User: The target is a DUF7718 family protein from Mycobacteriales.

Target sequence: MVKRNQQAKRELRKASKAAEQQLGMPDGAYIPPDRDLCIARQWETPVDDLATIRLQFNIWRDNGRMVDFVINVQRLSSTGWVSVERFDCCHGHCHLHIDNAVGTIQTVRTLDCIEDVGKAFIDSQRLADERARTIRDEGA

Starting minibinder: MSYFEEYDEYFKENELFYEFKDIVEESEDIDELKEKYIALLKEYGYDDSILSQVENIFEANKDSIENLVESLLAYMVRYLQ

Structure prediction before any mutation:
Amino acid sequence: MVKRNQQAKRELRKASKAAEQQLGMPDGAYIPPDRDLCIARQWETPVDDLATIRLQFNIWRDNGRMVDFVINVQRLSSTGWVSVERFDCCHGHCHLHIDNAVGTIQTVRTLDCIEDVGKAFIDSQRLADERARTIRDEGA
Amino acid sequence: MSYFEEYDEYFKENELFYEFKDIVEESEDIDELKEKYIALLKEYGYDDSILSQVENIFEANKDSIENLVESLLAYMVRYLQ
Repeated sequence: MVKRNQQAKRELRKASKAAEQQLGMPDGAYIPPDRDLCIARQWETPVDDLATIRLQFNIWRDNGRMVDFVINVQRLSSTGWVSVERFDCCHGHCHLHIDNAVGTIQTVRTLDCIEDVGKAFIDSQRLADERARTIRDEGA
Repeated sequence: MSYFEEYDEYFKENELFYEFKDIVEESEDIDELKEKYIALLKEYGYDDSILSQVENIFEANKDSIENLVESLLAYMVRYLQ
């Protein structure tokens, strides 16, 4: 176990957060626990009848509470399922990442406390379903 | 219980959610949970497409009641409210 390396990672995260606050880009106050200390669950659900678009859910729970999540919007390709959009939590925000030429990132919700994670998850899965259906329709 | 806390505010006036919660808490295994929940959805009048999708969720998660409950709750948020 490299305890010194873990300390350095913790200090880097603190410095990055302080810099963001100084730039006038306020983060929410919520800091999730390390995913390695959480119970992870993953499942997939198709969006369309032909199963060409699906959502992949990843959640992390600590003491029974949802502390983190990632939702991947995936398209079936010749090589398997490929993520084309992702909802995730970083630096006190929940973001949508769109895999386009410019790498668009949109804020879904600011995370100030653990209760915001559940709300962000509900918002994100509803928006993910809408995104998946739009992607399906554009490819038709 | 722990699976439901994030959903209480979202579903606070939703009878289906609380009936599902009761079924999860009273069922002894996944087979009993499936039997009761499918019967409940039929009583609510959900069509065969919804019932089939729920059946698929049960099959895909038959080895983990925790994953099953998580996936059924997420499905309810998207399609059963």

All structures and effects on binding discussed here come from computational prediction, not from experiment.

The first step is Y10->R in the binder. Y10 rests against the target's I122 and hydrogen-bonds to its R126. What happens?

Advisor: The modelled interface deteriorates. R10 still touches I122, but the hydrogen bond gives way to a positive charge near R126, which probably repels it. The starting design remains the baseline.

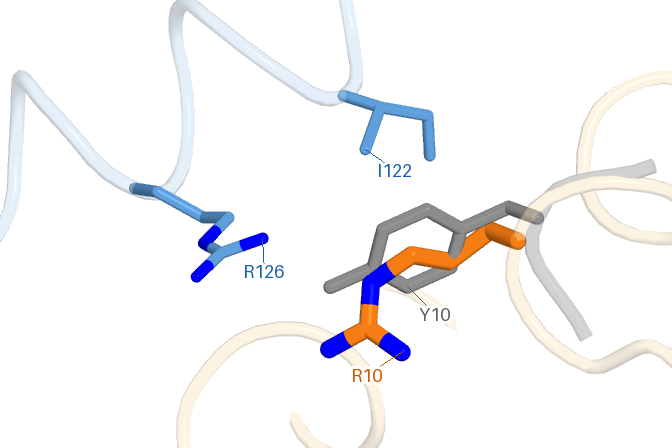
Y10->R beside the target's I122 and R126, with the old side chain gray, the new one orange and target residues blue. Only one of the repeated predictions is pictured each time, with dashes for its possible hydrogen bonds; the text counts only contacts that most of the models share.

User: What about S71->A, in helix 5? The serine lies against the target's W43.

Advisor: This improves the modelled interface and becomes the baseline. A71 keeps the contact, and its methyl group likely suits the aromatic ring better than a hydroxyl does. Alanine also favors helices.

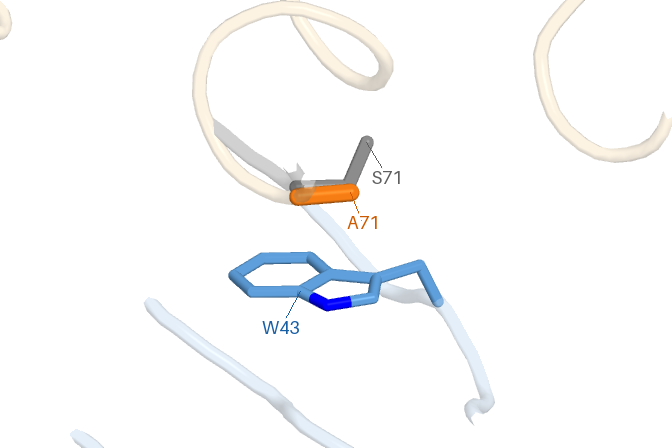
S71->A next to the target's W43.

User: Next come S2->E, E9->G and Y79->F together. S2 touches the target's G64, E9 grazes its K119, and Y79 hydrogen-bonds to its D129 and R133.

Advisor: The modelled interface deteriorates, so the baseline stands. None of the new residues holds a steady contact, and binder R78 loses the target's F57, though it gains a salt bridge to D129. Removing the tyrosine hydroxyl may matter, but so may putting a flexible glycine in helix 1.

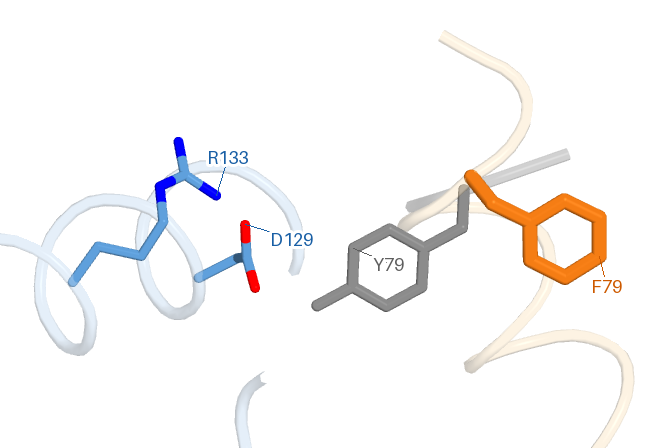
Y79->F with the target's D129 and R133.

User: And Y10->F, N67->E and Y79->L? Both tyrosines make the hydrogen bonds already described, while N67 contacts the target's R41 and bonds to its Q42 backbone.

Advisor: Together they make the modelled interface deteriorate and are dropped. F10 and E67 keep their packing, L79 loses contact, and the hydrogen bonds at all three positions disappear. That loss is a plausible cause, though no single mutation can be blamed.

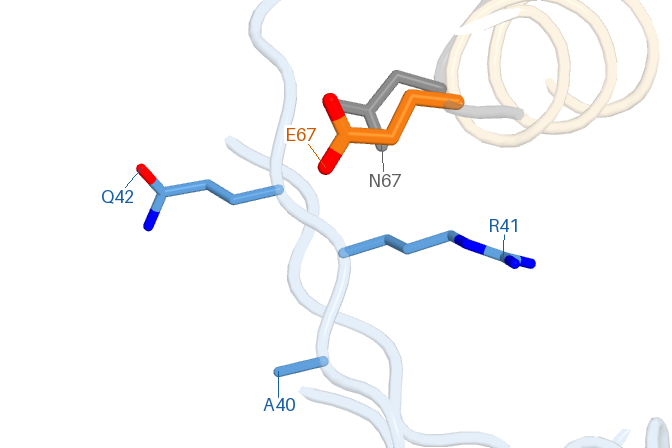
N67->E near the target's A40, R41 and Q42.

User: Binder A74 only brushes the target's W43 and Q125. What does A74->L do?

Advisor: The modelled interface deteriorates sharply. No reliable binding arrangement is predicted, perhaps because leucine needs more room than helix 5 has here. Alanine stays.

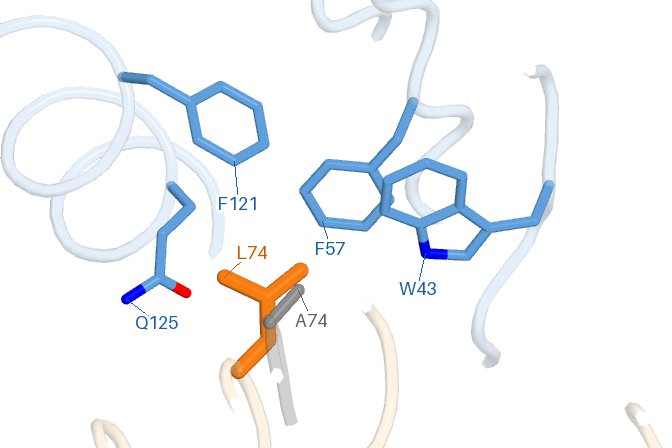
A74->L among the target's W43, F57, F121 and Q125.

User: How does A74->H fare in that same spot?

Advisor: Again the deterioration is large, and the model cannot place the binder with confidence. Histidine is more polar than leucine but also bulky, which points to size as the problem. The baseline is unchanged.

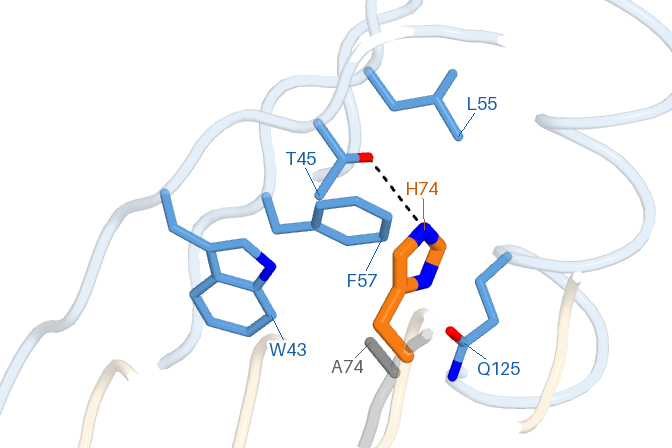
A74->H among the target's W43, T45, L55, F57 and Q125.

User: Now take S2->D, E6->P and E70->Y. S2 touches the target's G64. E6 and E70 both form salt bridges with its R61; E6 also bonds to the M66 backbone, and E70 lies against W43 and I59.

Advisor: The modelled interface deteriorates badly, and the set is discarded. P6 and Y70 retain packing, but both salt bridges go, even though binder E5 picks up R61 and M66. D2 and Y70 also hydrogen-bond to R61. The lost acids or a proline distorting helix 1 could each be responsible.

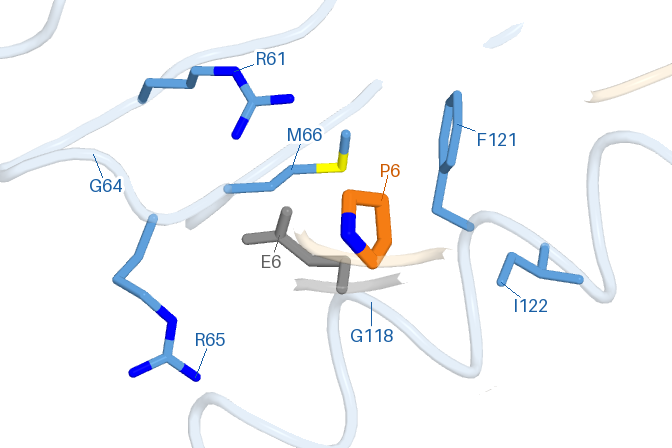
E6->P with the target's R61, G64, R65, M66, G118, F121 and I122.

User: What follows from E5->I? The glutamate forms a salt bridge with the target's R65.

Advisor: The modelled interface improves, giving a new baseline. I5 leans on R65, while binder E6 takes over the salt bridge. The design seems to gain nonpolar packing without giving up the charge pairing.

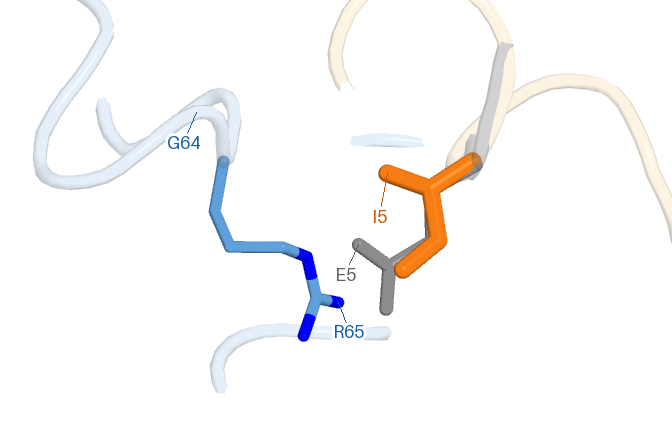
E5->I beside the target's G64 and R65.

User: In helix 4, Q53 barely reaches the target's D48 and D49. What about Q53->S?

Advisor: The modelled interface is essentially unchanged, so the baseline keeps Q53. Serine makes no lasting contact, suggesting that the glutamine contributes little.

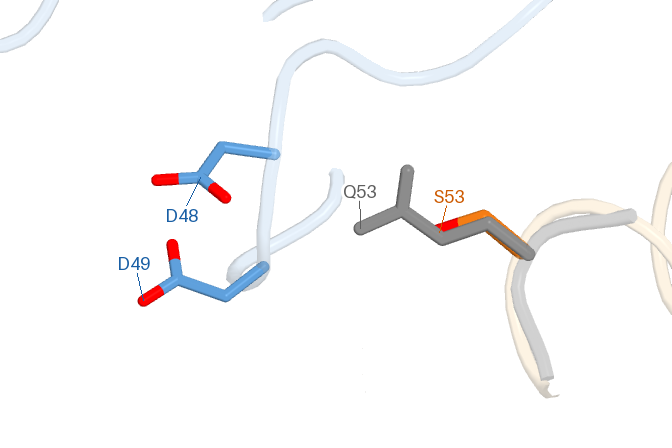
Q53->S near the target's D48 and D49.

User: In the current baseline, A74 sits against the target's F57. What does A74->S give?

Advisor: The modelled interface holds about level, and alanine is retained. S74 hydrogen-bonds to the target's Q125, while binder R78 and Y79 trade some contacts for others. Serine is presumably small enough to fit.

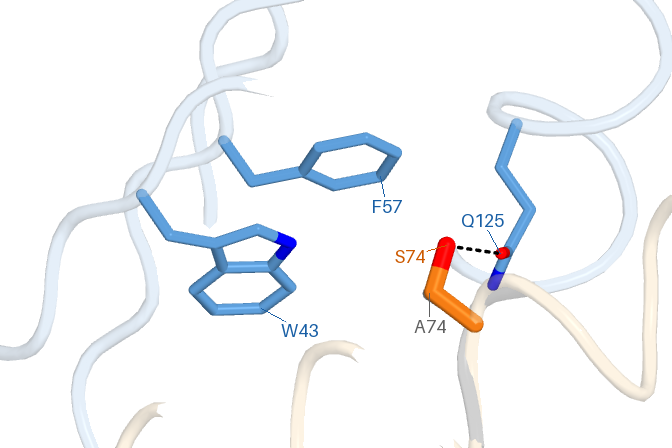
A74->S with the target's W43, F57 and Q125.

User: And S2->D alone? S2 now only skims the target's R61 and G64.

Advisor: There is no appreciable change in the modelled interface, and the baseline stays. D2 is just as loosely engaged. This hints that the other two mutations drove the earlier deterioration.

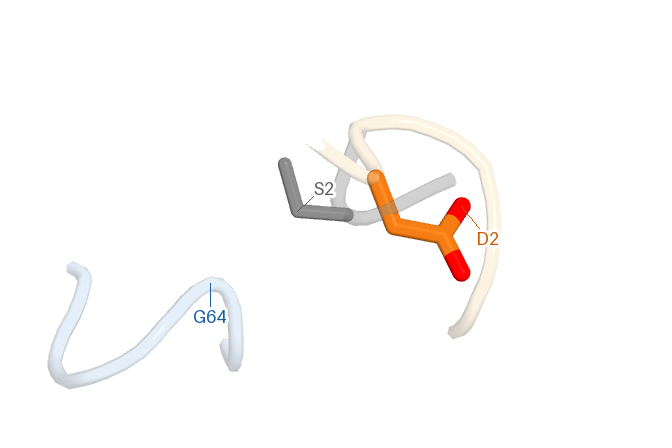
S2->D near the target's G64.

User: What about E70->L? E70 lies across the target's W43 and I59 and pairs with its R61.

Advisor: A steep deterioration of the modelled interface rules it out, and no dependable binding arrangement emerges. Leucine could offer nonpolar contact but cannot form the salt bridge. Along with the set containing tyrosine here, this suggests the negative charge matters.

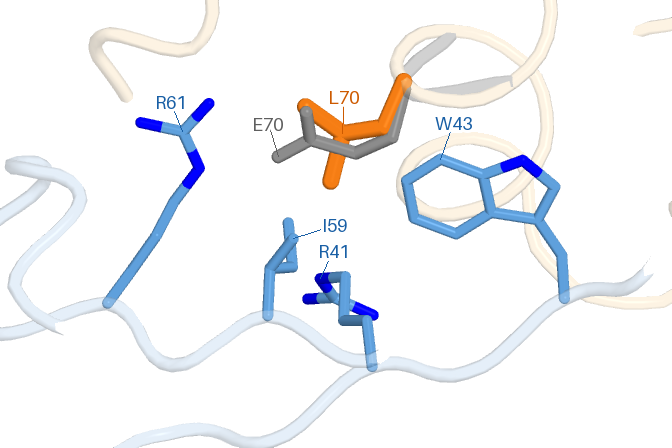
E70->L, overlaid on the baseline's pose, with the target's R41, W43, I59 and R61.

User: How does A74->E turn out, replacing the alanine against the target's F57?

Advisor: The modelled interface deteriorates greatly, so A74 stays. E74 contacts the target's W43 and F57, but the binder shifts and its R78 loses F57. Glutamate probably crowds the site, as leucine and histidine seem to, and brings a charge against aromatic rings.

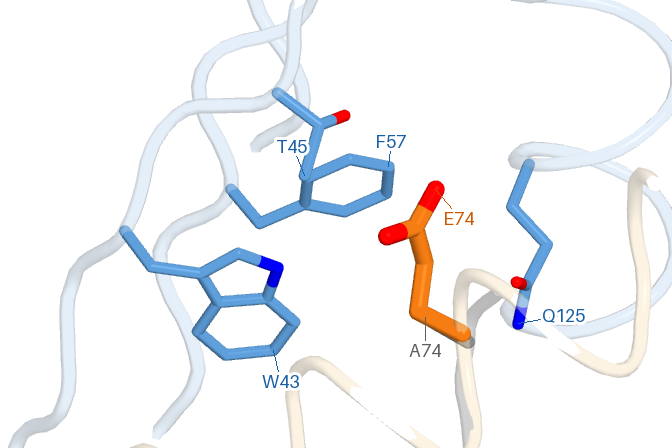
A74->E among the target's W43, T45, F57 and Q125.

User: Consider S2->D, L68->V and Y79->K together. S2 hardly touches the target, L68 has no steady contact, and Y79 now hydrogen-bonds to the target's D48, D129 and R133.

Advisor: With these the modelled interface improves, and all three enter the baseline. D2 and V68 add no contacts. K79 and binder R78 both form salt bridges with D129, which may outweigh K79's proximity to the positive R133. S2->D did little alone, but the effects of V68 and K79 cannot be separated.

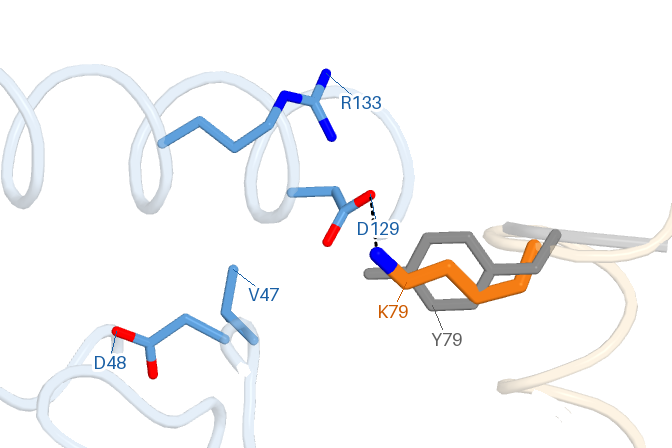
Y79->K with the target's V47, D48, D129 and R133.

User: What does I5->E do on this baseline? The isoleucine rests on the target's R65.

Advisor: It makes the modelled interface deteriorate, so I5 is kept. E5 regains its salt bridge with R65, yet in both backgrounds nonpolar contact there appears to be worth more.

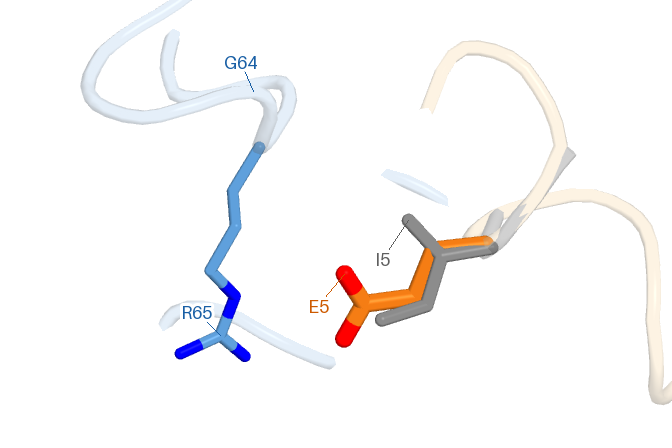
I5->E beside the target's G64 and R65.

User: And S52->R, where the helix 4 serine has no steady target contact?

Advisor: The modelled interface stays much the same, and the mutation is not adopted. R52 finds no stable partner either. Binder R78 loses the target's F57, with no evident consequence.

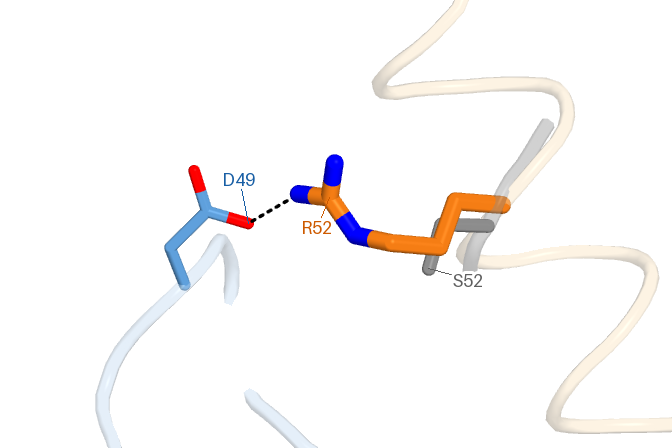
S52->R near the target's D49.

User: Which design comes out best, and what does this target want?

Advisor: The best carries S2->D, E5->I, L68->V, S71->A and Y79->K. Its modelled interface is confidently predicted and greatly improved over the start.

Final sequence: MDYFIEYDEYFKENELFYEFKDIVEESEDIDELKEKYIALLKEYGYDDSILSQVENIFEANKDSIENVVEALLAYMVRKLQ

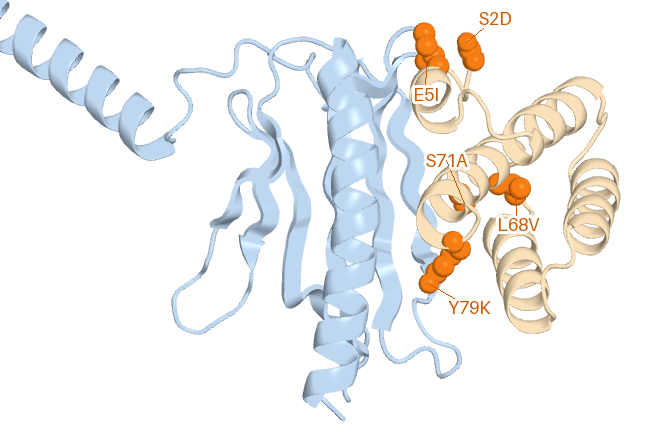
The final complex, with the target pale blue, the binder pale orange and side chains that differ from the start as orange spheres.

The predictions favor an interface carried by binder helices 1 and 5. They favor acids facing the target's R61, most clearly E70 and probably E6, with nonpolar I5 against its R65 and Y10 reaching its I122 and R126. Against the target's W43 and F57, small side chains do best: alanine at 71, and alanine or serine at 74. At the end of helix 5, V77 lies against the target's I122, Q125 and R126, while R78 and K79 pair with its D129, though lysine's own contribution is uncertain. Binder positions 2, 52 and 53 make little difference in the single mutations tried.

The predictions argue against a large side chain at 74, losing the acid at 70, and arginine at 10. More tentatively, since they appear only in combinations, they disfavor proline at 6 and purely nonpolar residues at 79.